The target is the arginine repressor from Pseudomonadota.

Target sequence: MDDKLDLLDDLRQLLLEGKVTRQEDICIALQTKGHHVNQSKISRLIHKLNAIKSKNELGQIVYRLAREPAPPTTSSQLSSLVIDVVANETTIIVNTSPGAAQLVARVLDYNKNNIQILGTIAGDDSIFIAPLSIKEIDKSLRQIKKLLFY

Starting minibinder: SELERLIADHDWVLGFYERTDREAEAIRRNMKAGGYTEAADRRHRSLRQVLKDARELMAYLLREIAKAAH

Predicted structure:
Amino acid sequence: MDDKLDLLDDLRQLLLEGKVTRQEDICIALQTKGHHVNQSKISRLIHKLNAIKSKNELGQIVYRLAREPAPPTTSSQLSSLVIDVVANETTIIVNTSPGAAQLVARVLDYNKNNIQILGTIAGDDSIFIAPLSIKEIDKSLRQIKKLLFY
Amino acid sequence: SELERLIADHDWVLGFYERTDREAEAIRRNMKAGGYTEAADRRHRSLRQVLKDARELMAYLLREIAKAAH
């Protein structure tokens, strides 16, 4: 029974150890842990994780993570929590997956100067947003969409 | 200060994570004990994704705290 999250966690752990020199060895290690993977799937996941070849403390060229995972503000994972972003003449509303609104709103507040908003109020699955200026609400709307989806 | 703000943000996300995790686990236990509904399952799956994104946000904030403290 293959859980995608378990597979990614095991792969990240192998890359953090920095001892694997070949993709075939990564594939074998994950198969030994019970994952149903092939080299094609592993190659795609390594690319998605932005893994690179670098020299370890023993001088061997190994696969290693290039950097930490991107923050939620720049990842497609945050966009998967957002259903839509809409506005009337004065208010912007973000609709989210159940239970996600407060997390998404915290990210918006963290970036408030960059997206031209005064603040947010979040429920369980919706966020009310006060734009900095109703005269430029379309600008705020575009900046919010850019933050959440790109 | 920036450091104090980052610490407050991290503490908030940690509190949110713990509350959300308790709800997700309560839903899981109730479904296992015969309370399965599609609505409960959908909410549980959504909260699992929220928890994953909250963990990633906390990891990001800890890195920013380390930078600001240095």
């Amino acid at each position: 029974m293959d859980d995608k999250l378990d597979l990614l966690d095991d792969l990240r752990q192998l890359l953090l150890e920095g001892k694997v020199t070949r993709q075939e060895d990564i594939c074998i290690a994950l198969q030994t842990k019970g994952h149903h993977v092939n080299q094609s799937k592993i190659s795609r996941l390594i690319h998605k994780l932005n893994a690179i070849k670098s020299k370890n403390e023993l001088g061997q060229i190994v696969y290693r993570l290039a950097r930490e995972p991107a923050p939620p503000t720049t990842s497609s994972q945050l966009s998967s929590l957002v259903i839509d972003v809409v506005a009337n003449e004065t208010t912007i509303i973000v609709n989210t997956s159940p239970g996600a609104a407060q997390l998404v709103a915290r990210v918006l507040d963290y970036n408030k100067n960059n997206i031209q908003i005064l603040g947010t109020i979040a429920g369980d699955d919706s966020i009310f947003i006060a734009p900095l200026s109703i005269k430029e609400i379309d600008k705020s709307l575009r900046q919010i969409k850019k933050l959440l989806f790109y | 200060s920036e450091l104090e703000r980052l610490i407050a943000d991290h503490d908030w996300v940690l509190g949110f994570y713990e509350r959300t995790d308790r709800e997700a686990e309560a839903i899981r236990r109730n479904m296992k004990a015969g309370g399965y509904t599609e609505a409960a399952d959908r909410r549980h799956r959504s909260l699992r994704q929220v928890l994953k994104d909250a963990r990633e946000l906390m990891a990001y904030l800890l890195r920013e705290i380390a930078k600001a403290a240095h």

All structures and binding effects here are computed rather than measured, and they may be mistaken.

## Trial 1: Positions 12, 52 and 60

Q: Claim: a binder with glutamine in place of Trp12, threonine in place of Lys52 and leucine in place of Tyr60 beats its parent, the starting design. Agree or disagree?

A: Disagree; predicted binding is far worse. In the parent, Trp12 lies against the target's Gln102 and Arg106, and Tyr60 against its Pro71 and Tyr110. The variant cannot be placed reliably, perhaps because both broad aromatic surfaces are gone.

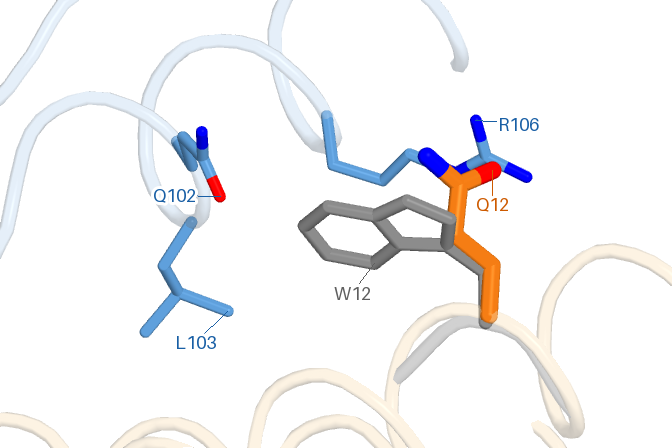
Glutamine in place of Trp12, overlaid on the parent's pose near target Gln102, Leu103 and Arg106, with the old side chain gray, the new one orange and target residues blue. These views use one predicted model apiece and draw its polar contacts as dashes; the text follows the consensus of the predictions, so the two can differ.

## Trial 2: Positions 8, 16 and 55

Q: Does affinity go up or down with isoleucine in place of Ala8, tryptophan in place of Phe16 and tyrosine in place of Arg55?

A: Down, in the prediction. Trp16 keeps phenylalanine's contact with target Leu103 but trades packing for a hydrogen bond at Gln102. The binder shifts, and its previously unengaged position 55 reaches target Lys48, Leu49 and Asn50. New contacts need not mean a better fit.

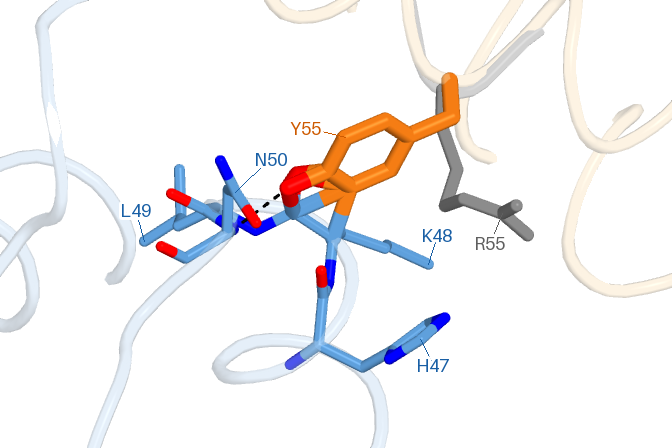
Tyrosine in place of Arg55, near target His47, Lys48, Leu49 and Asn50.

## Trial 3: Positions 46 and 50

Q: True or false: leucine in place of Ser46 and threonine in place of Val50 favor binding.

A: False; they are predicted to disfavor it strongly, leaving no dependable pose. The parent's Ser46 hydrogen-bonds to the backbone of target Pro98, which a leucine side chain cannot do. Val50 rests on target Ala100, a nonpolar spot that may not suit threonine's hydroxyl.

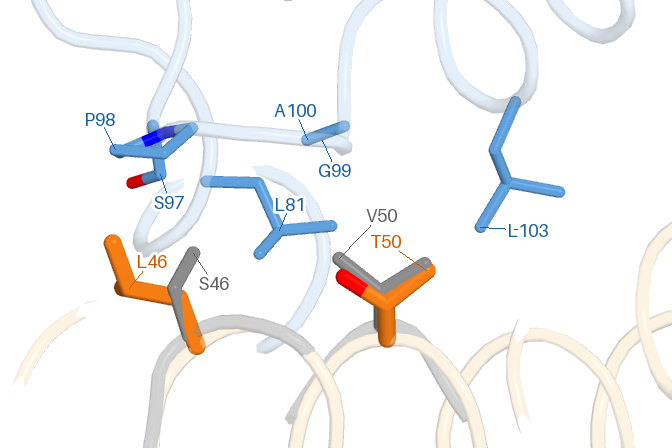
Leucine in place of Ser46 and threonine in place of Val50, overlaid near target Pro98 and Ala100.

## Trial 4: Positions 50 and 60

Q: Claim: leucine in place of both Val50 and Tyr60 makes a better binder. Agree?

A: Disagree; modelled binding is worse. In a shifted pose, Leu50 extends beyond target Ala100 to Leu81 and Gly99. Leu60, however, loses tyrosine's hold on target Pro71 and Tyr110, and binder Phe16 leaves target Gln102.

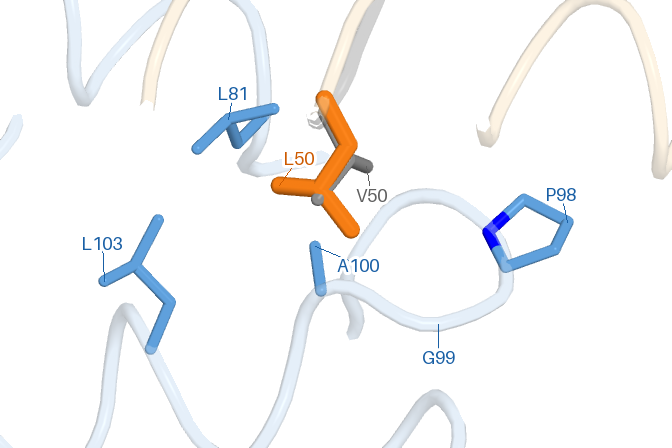
Leucine in place of Val50, near target Leu81, Gly99 and Ala100.

## Trial 5: Positions 48 and 63

Q: Which way do methionine in place of Arg48 and glutamate in place of Arg63 push affinity?

A: Neither way, by the prediction. The pose moves, but neither position engages the target steadily before or after.

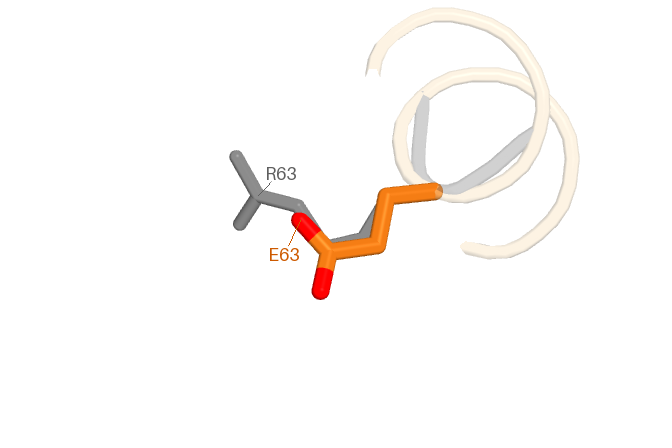
Glutamate in place of Arg63, with no target residue close enough to draw.

## Trial 6: Positions 6, 43 and 47

Q: True or false: alanine in place of Leu6, asparagine in place of Arg43 and glutamate in place of Leu47 help binding.

A: False; computed binding is far worse, and the pose is uncertain. Neutral asparagine cannot keep Arg43's salt bridge to target Asp124. Both leucines only graze the target, though they may support the binder's fold.

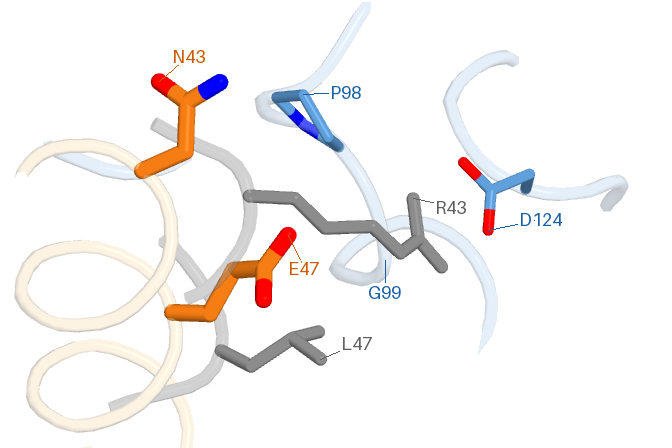
Asparagine in place of Arg43 and glutamate in place of Leu47, overlaid near target Pro98, Gly99 and Asp124.

## Trial 7: Positions 43, 46 and 49

Q: Claim: serine in place of Arg43, with threonine in place of both Ser46 and Gln49, improves on the parent. Agree?

A: Disagree; predicted binding falls sharply, with no convincing pose. The original residues meet target Asp124, Pro98 and Leu81, respectively. Losing the salt bridge is again a suspect, but its effect is not isolated.

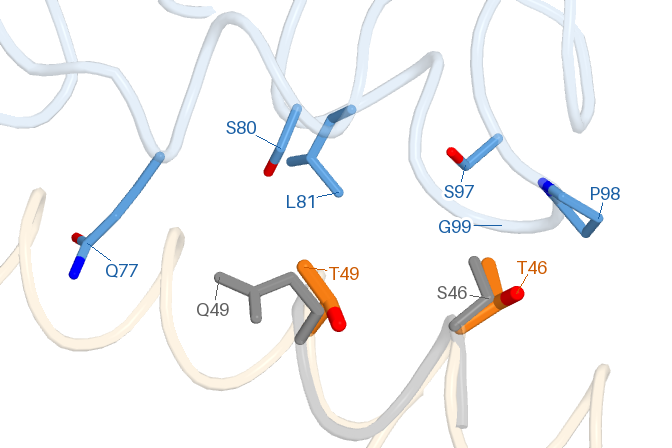
Threonine in place of Ser46 and Gln49, overlaid near target Leu81 and Pro98.

## Trial 8: Positions 49 and 56

Q: Do isoleucine in place of Gln49 and aspartate in place of Glu56 raise or lower affinity?

A: Neither, as modelled. Isoleucine preserves the contact with target Leu81. The shorter aspartate loses a hydrogen bond to target Gln77, suggesting that bond is dispensable.

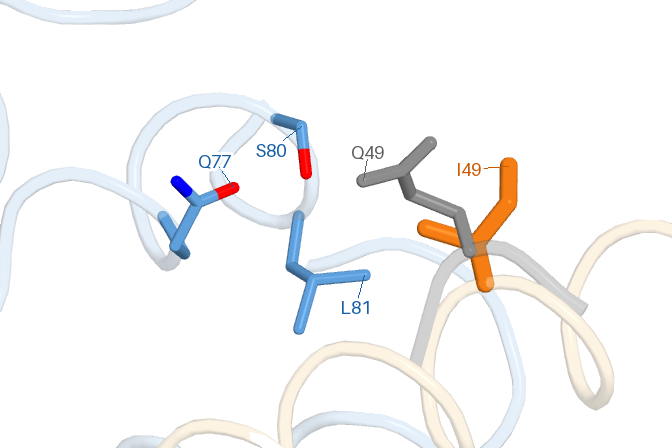
Isoleucine in place of Gln49, near target Gln77, Ser80 and Leu81.

## Trial 9: Positions 16 and 64

Q: True or false: threonine in place of Phe16 and aspartate in place of Glu64 favor binding.

A: False; a large loss is predicted. Phe16 covers target Gln102 and Leu103, while the small threonine finds no lasting partner. That loss seems to outweigh the shifted binder's new contacts, including a hydrogen bond from Asp64 to target Tyr110.

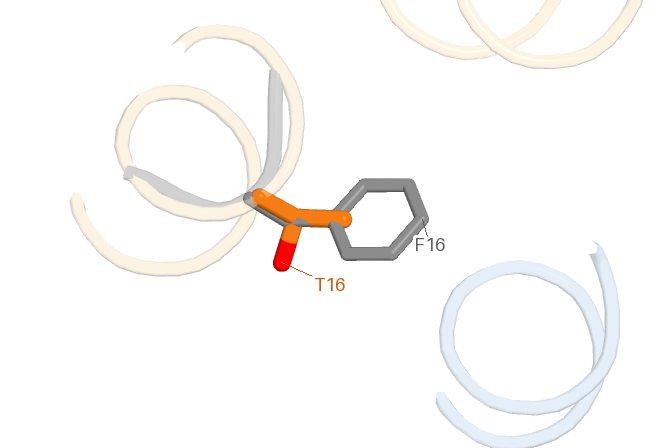
Threonine in place of Phe16, with no target residue near enough to show.

## Trial 10: Positions 53 and 70

Q: Claim: valine in place of Asp53 and glutamine in place of His70 give a better binder. Agree?

A: Agree; predicted binding is far better, and this variant becomes the parent. Asp53 holds a charge against the target's nonpolar Leu81, whereas valine nestles among its Gln77, Leu81 and Leu103. Binder Gln49 also gains a hydrogen bond to target Ser80. Position 70 makes no steady contact, so the hydrophobic match at 53 is the likelier cause.

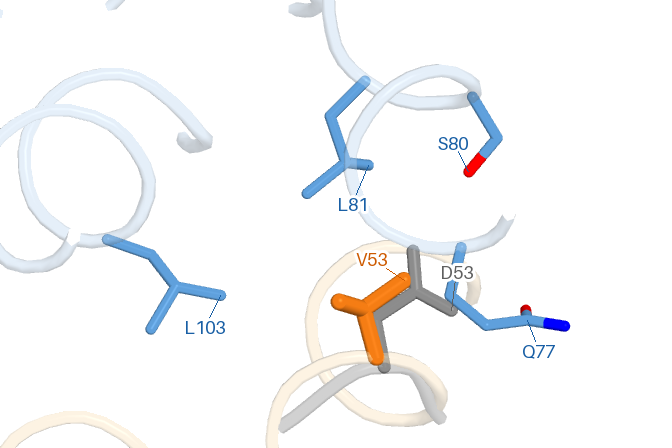
Valine in place of Asp53, near target Gln77, Leu81 and Leu103.

## Trial 11: Positions 5, 7 and 19

Q: Does affinity rise or fall with isoleucine in place of Arg5, arginine in place of Ile7 and leucine in place of Arg19?

A: It is expected to stay about level. The pose shifts and position 5 lets go of target Tyr110, apparently at little cost. The other two positions have hardly any contact to lose.

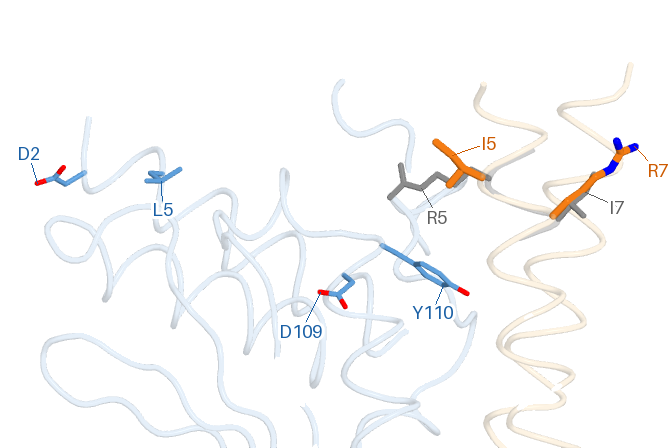
Isoleucine in place of Arg5 and arginine in place of Ile7, with target Asp2, Leu5, Asp109 and Tyr110.

## Trial 12: Positions 6, 18 and 56

Q: True or false: isoleucine in place of Leu6, proline in place of Glu18 and methionine in place of Glu56 strengthen binding.

A: False; modelled binding is far weaker, with no trustworthy pose. The parent's Glu56 leans on target Gln77, while Glu18 has no target partner. Position 18 lies within the first helix, though, where proline could disrupt the backbone hydrogen bonds.

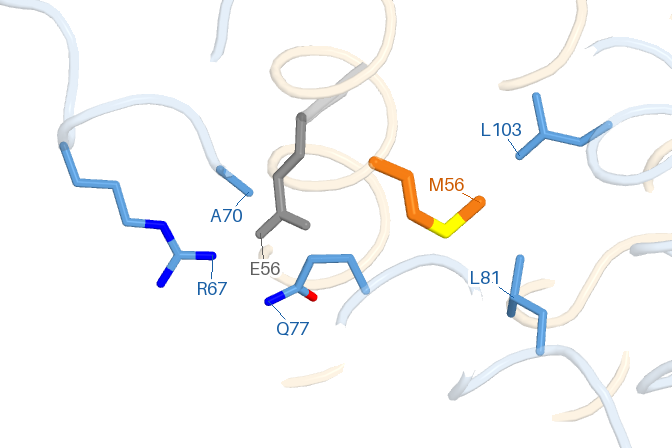
Methionine in place of Glu56, overlaid near target Gln77 and Leu81.

## Trial 13: Positions 7, 9 and 49

Q: Claim: serine in place of Ile7, leucine in place of Asp9 and histidine in place of Gln49 beat the parent. Agree?

A: Agree; computed binding is better, and all three carry forward into the new parent. Leu9 gives up aspartate's salt bridge to target Arg106 and instead lies against that residue, still touching Tyr110. Arginine's hydrocarbon stem and tyrosine's ring plausibly suit a nonpolar neighbor. His49 keeps glutamine's contacts with target Ser80 and Leu81, although the pose shifts and Val53 leaves target Leu103.

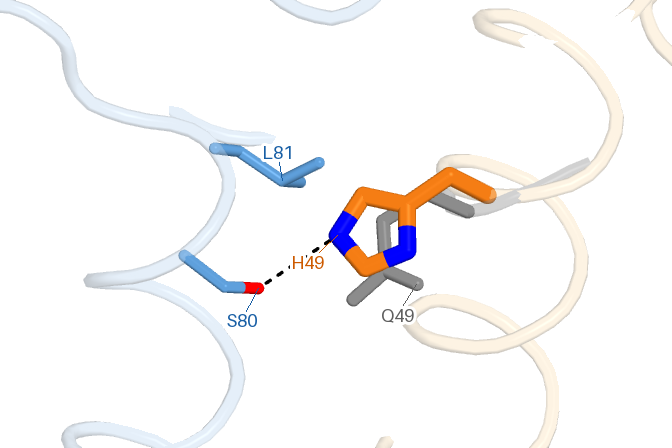
Histidine in place of Gln49, near target Ser80 and Leu81.

## Trial 14: Positions 46, 50 and 52

Q: Where do tyrosine in place of Ser46, aspartate in place of Val50 and serine in place of Lys52 send affinity?

A: Down, the prediction says. Tyr46 touches target Pro98 without serine's hydrogen bond, and Asp50 brings a probably unwelcome charge to target Ala100. Binder Phe16 also slips off target Gln102.

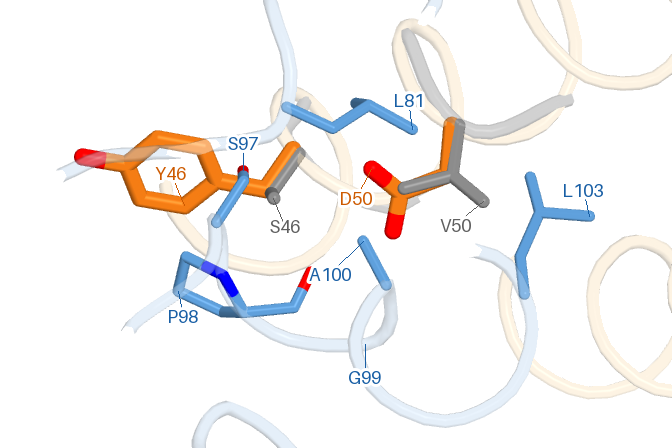
Tyrosine in place of Ser46 and aspartate in place of Val50, near target Pro98 and Ala100.

## Trial 15: Positions 7, 30 and 48

Q: True or false: isoleucine in place of Ser7, serine in place of Asn30 and lysine in place of Arg48 favor binding.

A: False; predicted binding is about the same. None steadily touches the target, although binder Glu2 gains a hydrogen bond to target Tyr110. Ser7 therefore seems unlikely to explain the gain in trial 13.

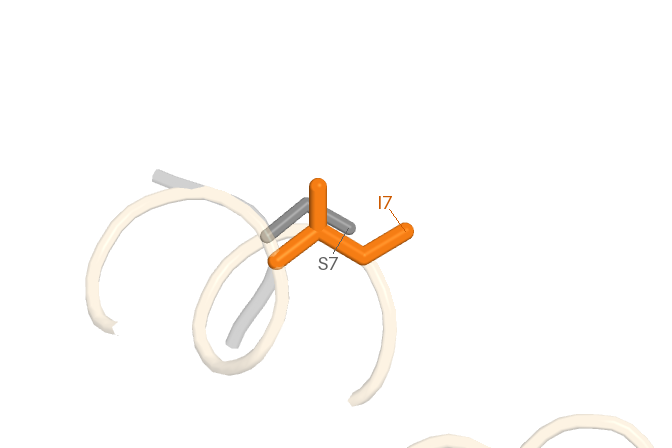
Isoleucine in place of Ser7, with no target residue within drawing range.

## Trial 16: Positions 52, 53 and 57

Q: Claim: leucine in place of Lys52, tryptophan in place of Val53 and isoleucine in place of Leu57 improve the binder. Agree?

A: Disagree; it is expected to bind worse. Trp53 adds target Pro72 and Ser80 to valine's partners, position 57 moves from target Thr74 to Leu103, and Leu52 reaches target Leu16 and Glu17. The bulky ring may be pushing the binder into a less favorable pose.

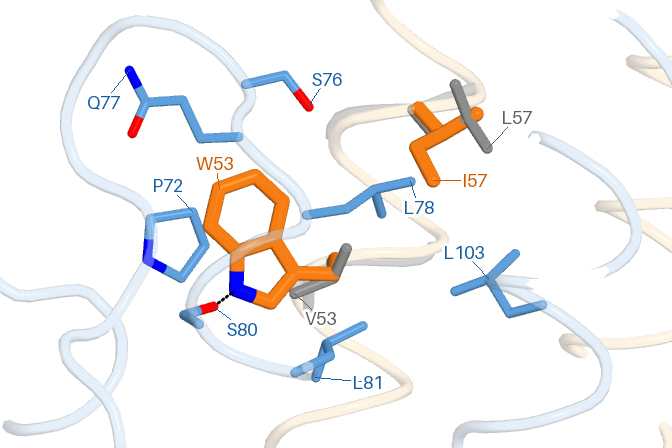
Tryptophan in place of Val53 and isoleucine in place of Leu57, near target Pro72, Gln77, Leu81 and Leu103.

## Trial 17: Positions 57 and 60

Q: Do tyrosine in place of Leu57 and phenylalanine in place of Tyr60 move affinity up or down?

A: Neither direction, as computed. Position 57 trades target Thr74 for Val107, and position 60 trades target Pro71 and Thr74 for Gln77. This patch seems to accept large side chains in several arrangements.

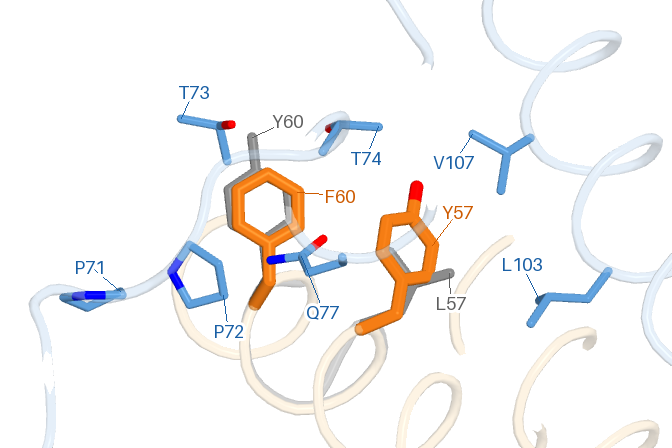
Tyrosine in place of Leu57 and phenylalanine in place of Tyr60, near target Thr74, Gln77 and Val107.

## Trial 18: Positions 5, 50 and 56

Q: True or false: isoleucine in place of Arg5, with histidine in place of both Val50 and Glu56, aids binding.

A: False; predicted binding is far worse. His50 reaches past target Ala100 to Leu81, Ser97 and Gly99, but the binder shifts, perhaps to make room. Arg43 loses its salt bridge to target Asp124, Ser46 its hydrogen bond to target Pro98, and Phe16 its contact with target Gln102.

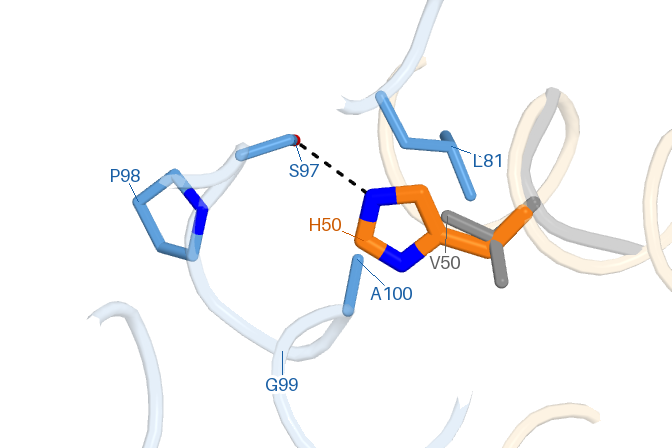
Histidine in place of Val50, near target Leu81, Ser97, Gly99 and Ala100.

## Trial 19: Positions 39, 41 and 49

Q: Claim: glutamate in place of both Ala39 and Asp41, with glutamine in place of His49, outdoes the parent. Agree?

A: Disagree; modelled binding is about equal. Positions 39 and 41 stay off the interface, and Gln49 keeps the hydrogen bond to target Ser80 while losing contact with Leu81. Together with trial 15, this points to Leu9 as the likely source of trial 13's gain.

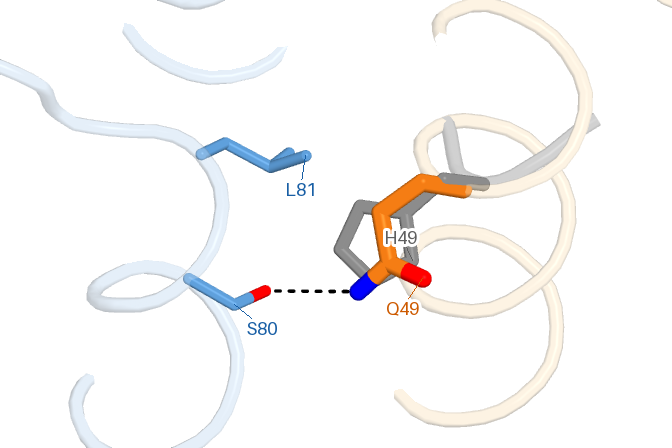
Glutamine in place of His49, near target Ser80 and Leu81.

## What this target wants

The best design comes from trial 13 and is predicted to bind far better than the start, with a confidently modelled interface. It differs from the start in carrying Ser7, Leu9, His49, Val53 and Gln70.

Final sequence: SELERLSALHDWVLGFYERTDREAEAIRRNMKAGGYTEAADRRHRSLRHVLKVARELMAYLLREIAKAAQ

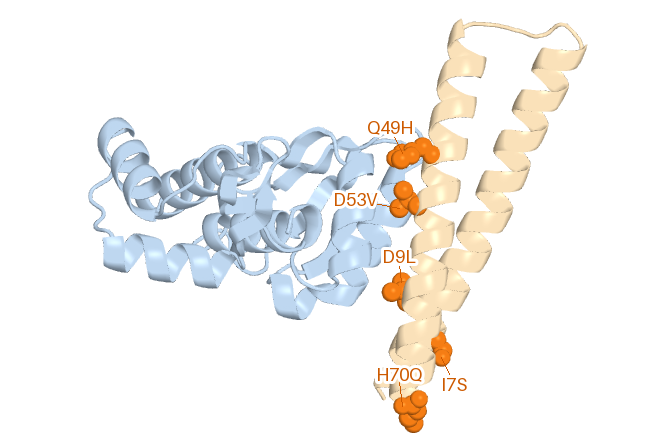
The final complex, with the target pale blue, the binder pale orange and side chains that differ from the start as orange spheres.

On the binder's first helix, the predictions favor a hydrophobic face: Leu9 against target Arg106 and Tyr110, Val13 on target Leu103, and the rings of Trp12 and Phe16 over target Gln102 and Leu103.

On the second helix, they favor compact nonpolar side chains at 50 and 53, facing target Ala100 and Leu81. Nearby, Arg43 pairs with target Asp124, and the small Ser46 bonds to the backbone of target Pro98. Position 49 accepts histidine or glutamine beside target Ser80, while 57 and 60 allow some choice among large hydrophobic or aromatic residues.

Because the replacements come in groups, the cautions are inferences. The predictions argue against extra bulk or negative charge at 50 and 53, stripping the rings from 12, 16 or 60, replacing Arg43 or Ser46, and putting proline inside a helix.